# Side-chain changes in a minibinder against a glycosyltransferase-like domain

The target was an Actinomycetes protein containing a glycosyltransferase subfamily 4-like N-terminal domain: MTTLLVTNDFPPRPGGIQSFVHNLALRQPPASLVVYASTWKGAAKFDADQPFEVVREPTKVLLPTPRAARRSAELARAYGCEAVWFGAAAPLGLLADGLRRRTGIERAVAQTHGHEVGWAALPGARGLLRRIGRGADVVTYLGSTPGYGWTAPCTG

The starting design was a 64-residue minibinder: NKLSKKLKREAKKALKKAEKERKKSFSPEDEEIFIIAYVKLRKMGFSKEEATFFALDLALSLMQ

Co-folded model of the target and the binder:
């Protein structure tokens, strides 16, 4: 099973969420992951050292635009992805429905990191989170579930 | 590029309001991410409220 990781939260962009997402990506089986990410200074050199393909959109901020939808679908088809993983659930998780309709993707997982609880309290943001939850499984961690090819321990 | 300049000014107002409510300033890098995200989200048809919250979420990811 090959997974498409769609994320803004990825090195060399500094941060704890970026490191967390990268550590989970490194724990995936060889040749099981393709990354579609926003770019950052030093991305080309960083990507050359990764054990998976990294494709950078030429923007520091990747959003669920028509272009992002097309590029993610092209990558999912080209690499035969059966799953998509969003490194942060909002707003990129909005891509999930289109990917399921237009590619072989059968499973979509959207990672949360704790700060999204404030989103749930706000009417407009709550509606968007509900849309994301209809298209993807929203998880606060990728825990100790055995047998998931894309999962890793979330503690620590 | 009159729309982009208008939306950039709108984004800066939203950012200053968010800084006041948080009682904490954003770094120049976080400000850049917020402004880029906000402008793009507004062009995509997201409301000011939605664009503010998504752009804020993206900027705060860098701080963690």

The binder's second helix lay against target Val61 and Leu63. Its third helix covered a hydrophobic patch including target Pro91, Trp119 and Leu128, then reached polar His115 and Asp9. All structures and binding outcomes here were computed, and none was measured. Each round changed the best design so far, called the parent.

## Round 1: Met44Ile/Asp57Trp

Met44Ile/Asp57Trp was predicted to diminish binding. In the parent, Met44 rested on target Pro64 and Thr65, while Asp57 hydrogen-bonded to target His115. Tryptophan may have been too bulky for that polar spot, but the variant could not be docked reliably, leaving its contacts unknown.

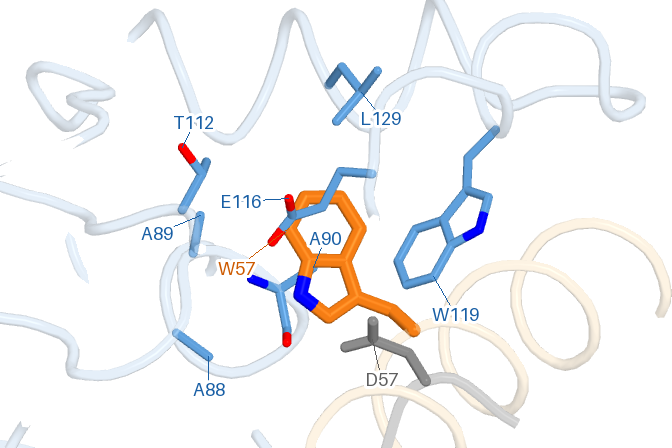
Asp57Trp near target Ala90, Glu116 and Trp119, with the old side chain gray, the new one orange and target residues blue. The close-ups each come from a single predicted structure, whose polar contacts are dashed; only those that persist from model to model count as bonds in the text.

## Round 2: Ala37Trp/Ser61Asp

Ala37Trp/Ser61Asp gave a poorer predicted binder. Binder Ala37 had grazed target Val61 and Leu63, and binder Ser61 had hydrogen-bonded to target Asp9. No dependable complex emerged; crowding by tryptophan and repulsion between the aspartates were both plausible causes.

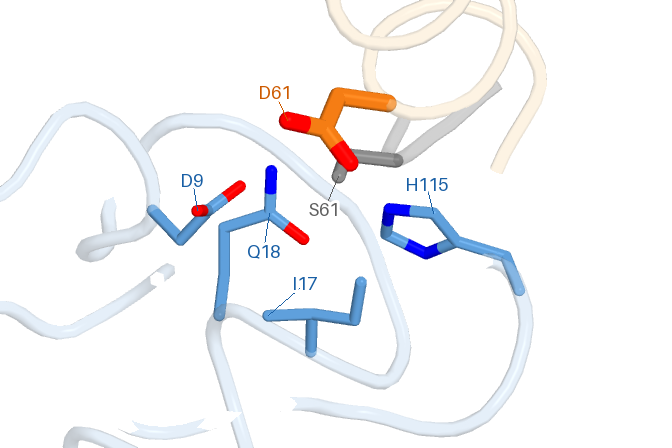
Ser61Asp with target Asp9, Ile17, Gln18 and His115.

## Round 3: Leu41Arg/Phe53Met

Predicted binding fell sharply with Leu41Arg/Phe53Met. The parent's Leu41 lay against target Leu63, and its Phe53 against target Trp119 and Leu122. The variant's placement was uncertain, but adding a charge at one hydrophobic contact and removing a ring from another could each have been costly.

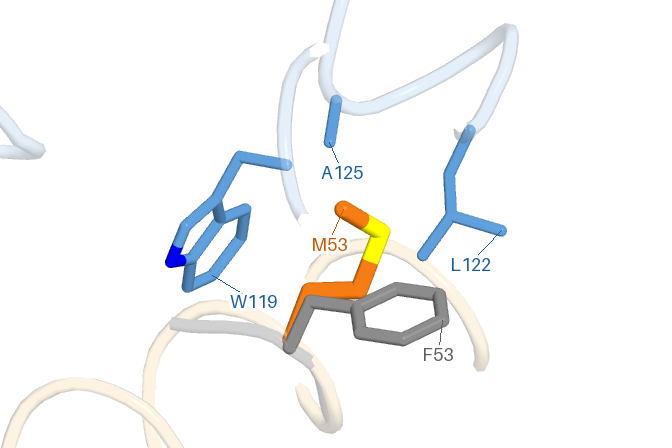
Phe53Met, laid onto the parent's pose, with target Trp119, Leu122 and Ala125.

## Round 4: Ile33Asp

Ile33Asp alone was predicted to diminish binding. The isoleucine had nestled against target Trp40 and Val61. Although no trustworthy arrangement was found for the variant, a short, charged side chain would be expected to suit these nonpolar neighbours badly.

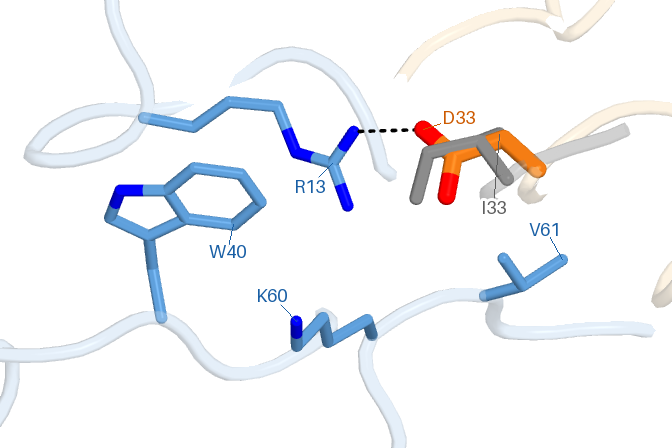
Ile33Asp with target Arg13, Trp40, Lys60 and Val61.

## Round 5: Glu32Lys/Phe54His

Glu32Lys/Phe54His was a poorer predicted binder. Binder Glu32 had formed a salt bridge with target Lys60, and binder Phe54 had contacted target Ala90, Pro91, Trp119 and Leu128. Charge reversal or a polar ring in the hydrophobic patch might have been responsible, though the modelled complex was too uncertain to tell.

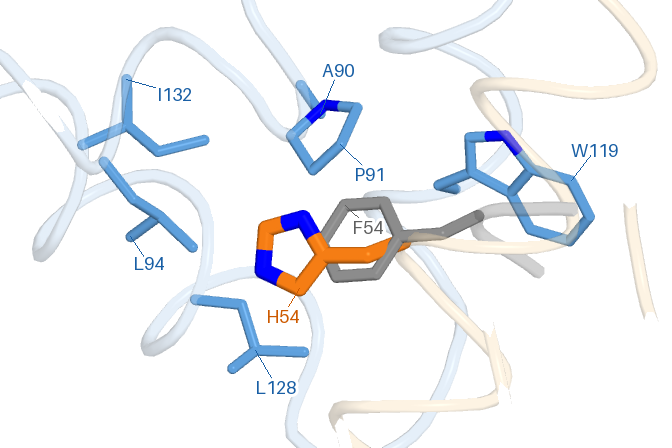
Phe54His with target Ala90, Pro91, Leu94, Trp119 and Leu128.

## Round 6: Ala37Tyr

Ala37Tyr was predicted to diminish binding. As with tryptophan here, no reliable placement resulted. The binder's alanine made only light contact with target Val61 and Leu63, but the gap was probably too small for an aromatic ring.

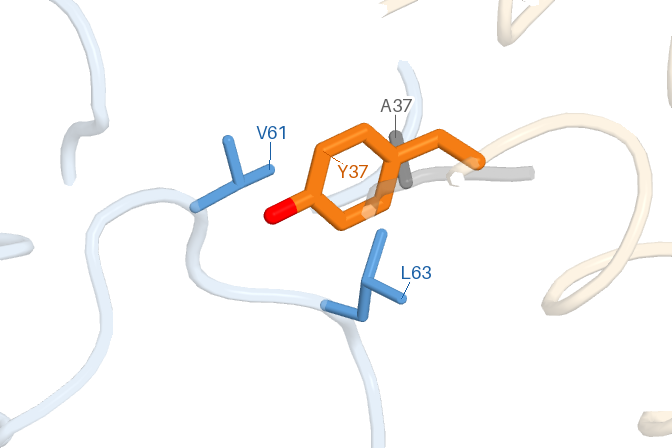
Ala37Tyr with target Val61 and Leu63.

## Round 7: Ile36Val/Asp57Thr

Ile36Val/Asp57Thr yielded a poorer predicted binder, so the starting design remained the parent. Valine shortened a side chain that had touched target Val61, and threonine replaced the hydrogen-bond partner of target His115. The docking was again inconclusive, and neither change could be singled out.

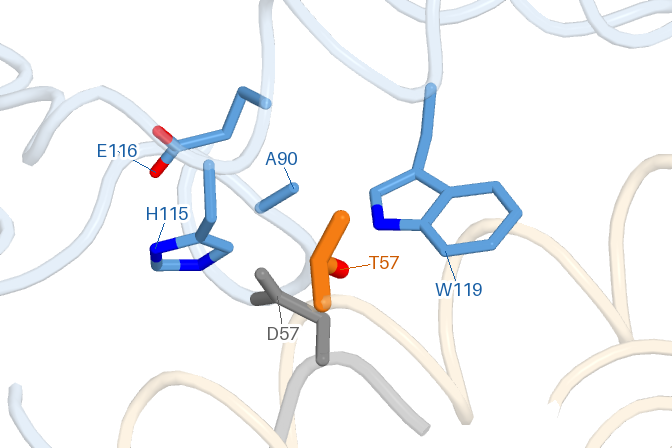
Asp57Thr with target Ala90, His115, Glu116 and Trp119.

## Round 8: Phe54Leu

Phe54Leu was predicted to boost binding greatly, and the variant became the parent. Leucine kept the contacts with target Pro91 and Leu128 but gave up those with Ala90 and Trp119. Lost contacts do not explain a gain. Possibly a smaller, still hydrophobic side chain let the helix settle more comfortably than the rigid ring had.

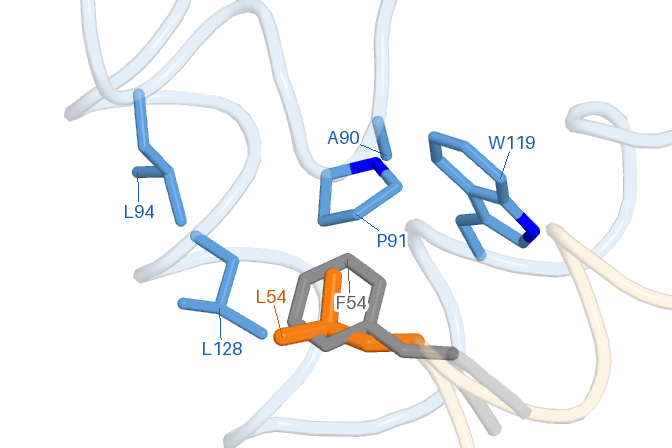
Phe54Leu with target Ala90, Pro91, Leu94, Trp119 and Leu128.

## Round 9: Glu21Arg/Ile36Tyr

Glu21Arg/Ile36Tyr made a better predicted binder, and both changes were kept. Binder Glu21 had no lasting contact, whereas arginine reached from the first helix to target Trp119 and Leu122. Binder Tyr36 retained isoleucine's contact with target Val61, while binder Leu41 left target Leu63. Arginine's long side chain may have widened the interface, but its effect was not isolated.

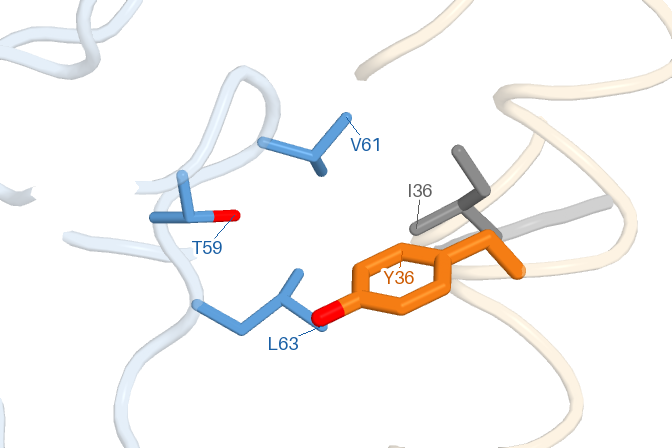
Ile36Tyr with target Thr59, Val61 and Leu63.

## Round 10: Ser61Gln/Gln64Asn

Ser61Gln/Gln64Asn was predicted to boost binding, and this variant became the parent. Binder residue 61 traded its hydrogen bond to target Asp9 for one to the backbone of Ala90, and lay against Asp9, Ala88 and His115. A longer, neutral amide apparently suited this partly polar pocket.

Binder Gln64 had touched target Gly15 in the parent; asparagine instead met Ile17 and formed a backbone-to-backbone hydrogen bond with Gly16. Other contacts also shifted, and either change could have contributed.

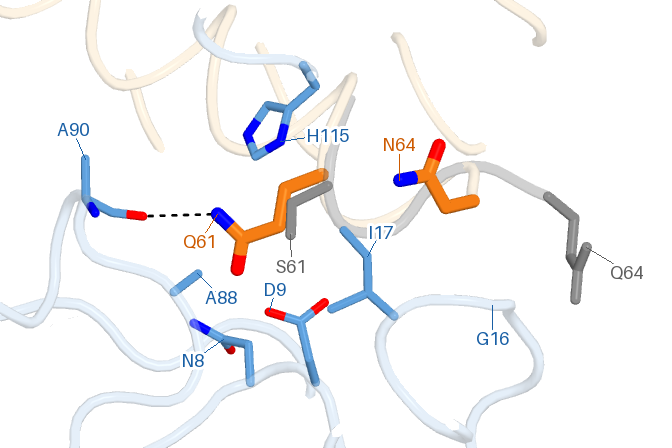
Ser61Gln/Gln64Asn with target Asp9, Gly16, Ile17, Ala88, Ala90 and His115.

## Round 11: Glu50Leu/Leu60Phe

Glu50Leu/Leu60Phe was a far poorer predicted binder. Binder Leu50 added target Gly124 and Ala125 to glutamate's contact with Leu128. However, binder Phe60 found no stable partner where leucine had rested on target Trp119, and binder Phe46 lost target Leu94. Extra hydrophobic contact at one position did not ensure a better overall fit.

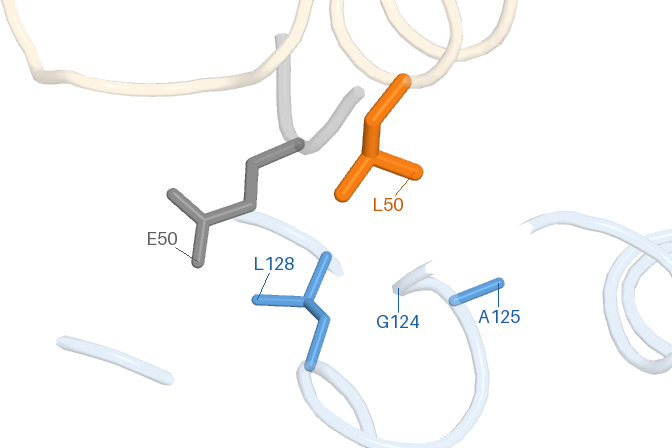
Glu50Leu with target Gly124, Ala125 and Leu128.

## Round 12: Arg21Ser/Ala37Ser/Phe46Leu/Leu54Ser

Arg21Ser/Ala37Ser/Phe46Leu/Leu54Ser was predicted to diminish binding severely. Binder residue 21, by now only brushing target Leu122, lost contact, and residue 37 loosened from target Leu63. Binder Leu46 and Ser54 merely skimmed the surface around target Pro91, Leu94 and Leu128 that their larger predecessors had covered. Lost hydrophobic packing probably outweighed a new salt bridge between binder Glu50 and target Arg131.

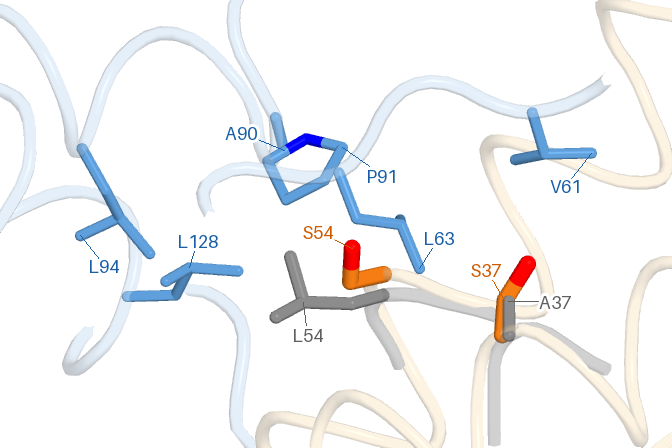
Leu54Ser and Ala37Ser with target Val61, Leu63, Pro91, Leu94 and Leu128.

## Round 13: Met44Lys/Leu56Gln/Asp57Leu/Leu62Met

A much poorer predicted binder resulted from Met44Lys/Leu56Gln/Asp57Leu/Leu62Met. Binder Lys44 still touched target Thr65, and binder Met62 added target Val61 to Asn8 and Arg13. Binder Gln56 lost leucine's contact with target Trp119. Binder Leu57 met that tryptophan and escaped the like charge of target Glu116, but gave up the hydrogen bond to His115. The losses at 56 and 57 were likely, though unproven, causes.

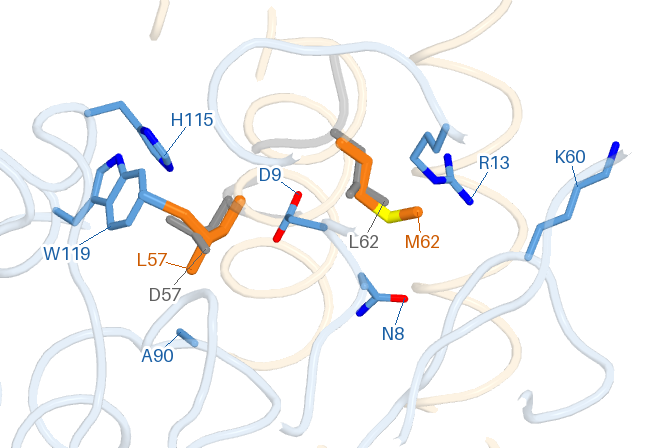
Leu62Met and Asp57Leu with target Asn8, Arg13, His115 and Trp119.

## Round 14: Glu50Gln/Leu54Val

Glu50Gln/Leu54Val was predicted to diminish binding markedly. Binder Gln50 kept target Leu128 and added Gly124. Binder Val54 kept target Pro91 but exchanged Leu128 for Trp119, and binder Phe53 also lost Leu128. Valine is shorter than leucine and less favourable in a helix, which may have mattered, as might the lost charge at 50.

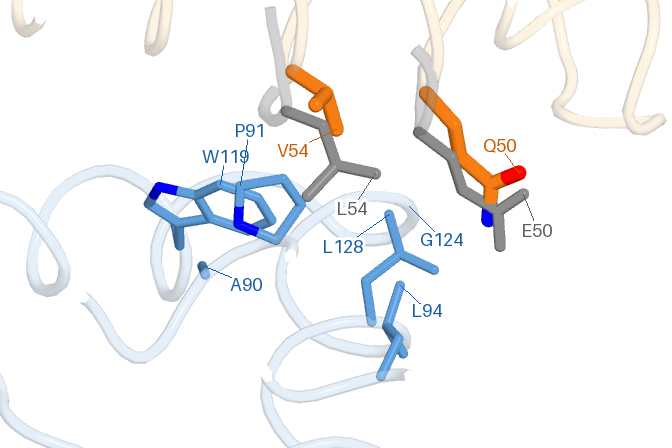
Leu54Val and Glu50Gln with target Pro91, Trp119, Gly124 and Leu128.

## Round 15: Leu56Thr/Leu62Ser

Leu56Thr/Leu62Ser produced a far poorer predicted binder. Binder residue 56 lost its hold on target Trp119. Binder Leu62 had lain against target Asn8 and Arg13, whereas serine only grazed Arg13 and Gln18. Both small, polar replacements seemed too short to preserve the leucines' packing.

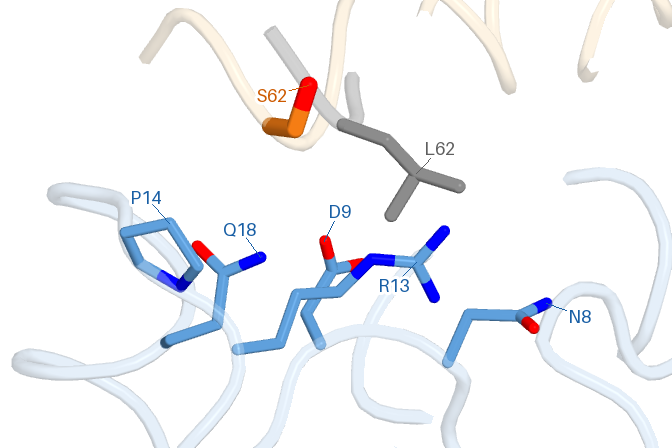
Leu62Ser with target Asn8, Asp9, Arg13, Pro14 and Gln18.

## Round 16: Lys2Pro/Lys40Glu/Phe46Tyr/Leu56Ile

Lys2Pro/Lys40Glu/Phe46Tyr/Leu56Ile was predicted to boost binding, and all four changes were kept. Binder residue 2 stayed clear of the target. The others preserved their partners on the target: Glu40 met Leu63, Tyr46 met Leu94 and Leu128, and Ile56 met Trp119. Meanwhile, binder Arg21 and Arg22 gained contact with target Trp119, and Arg21 hydrogen-bonded to the backbone of target Gly118. Closer engagement of the first helix may have helped, but no single change could be credited.

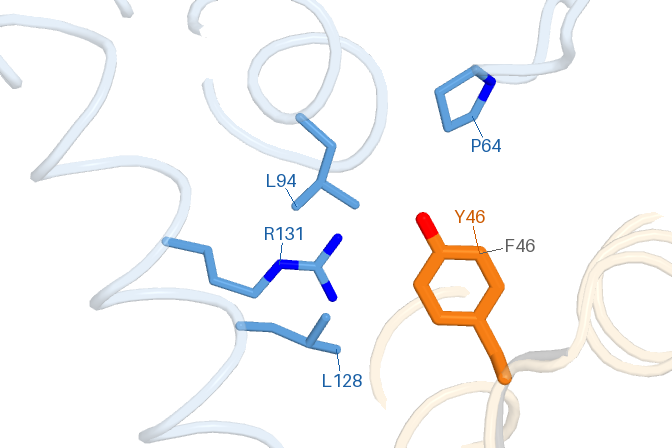
Phe46Tyr with target Pro64, Leu94, Leu128 and Arg131.

## The final design

The round 16 variant was the best overall: NPLSKKLKREAKKALKKAEKRRKKSFSPEDEEIFIYAYVELRKMGYSKEEATFLAIDLALQLMN

It combined the changes from rounds 8, 9, 10 and 16. It was a far better predicted binder than the starting design, with a confidently modelled interface.

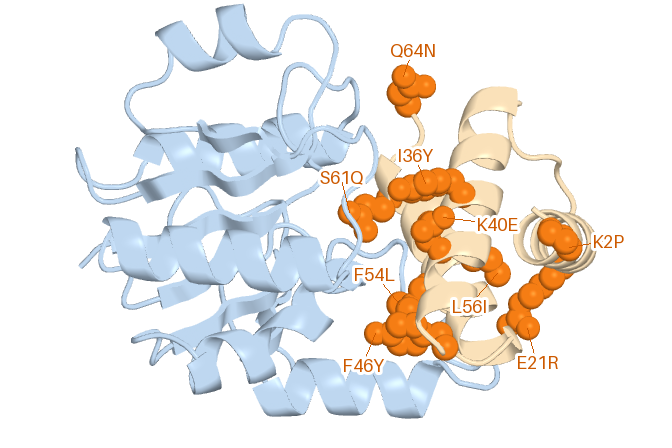
The whole final complex, with the target pale blue, the binder pale orange and side chains that differ from the start as orange spheres.

## What the target wants from a binder

The predictions favored well-fitted hydrophobic side chains over target Pro91, Leu94, Trp119 and Leu128. The clearest evidence was for leucine at binder position 54, which outperformed phenylalanine as a single change. Around it, the best design had aromatic rings at 46 and 53 and aliphatic side chains at 56 and 60, with arginines at 21 and 22 also reaching target Trp119.

At the polar end, the predictions favored binder Asp57 bonding to target His115, binder Gln61 reaching the backbone of target Ala90, and binder Leu62 against target Asn8 and Arg13. Along target Val61 and Leu63, they favored a hydrophobic residue at binder position 33 and alanine at 37, with tyrosine accommodated at 36.

They argued most directly against aspartate at binder position 33 and a large ring at 37. Designs with small or polar residues at 54, 56 or 62, an acid at 61, or a replacement for Asp57 or Glu50 were also poorer predicted binders, although each of those changes came with others.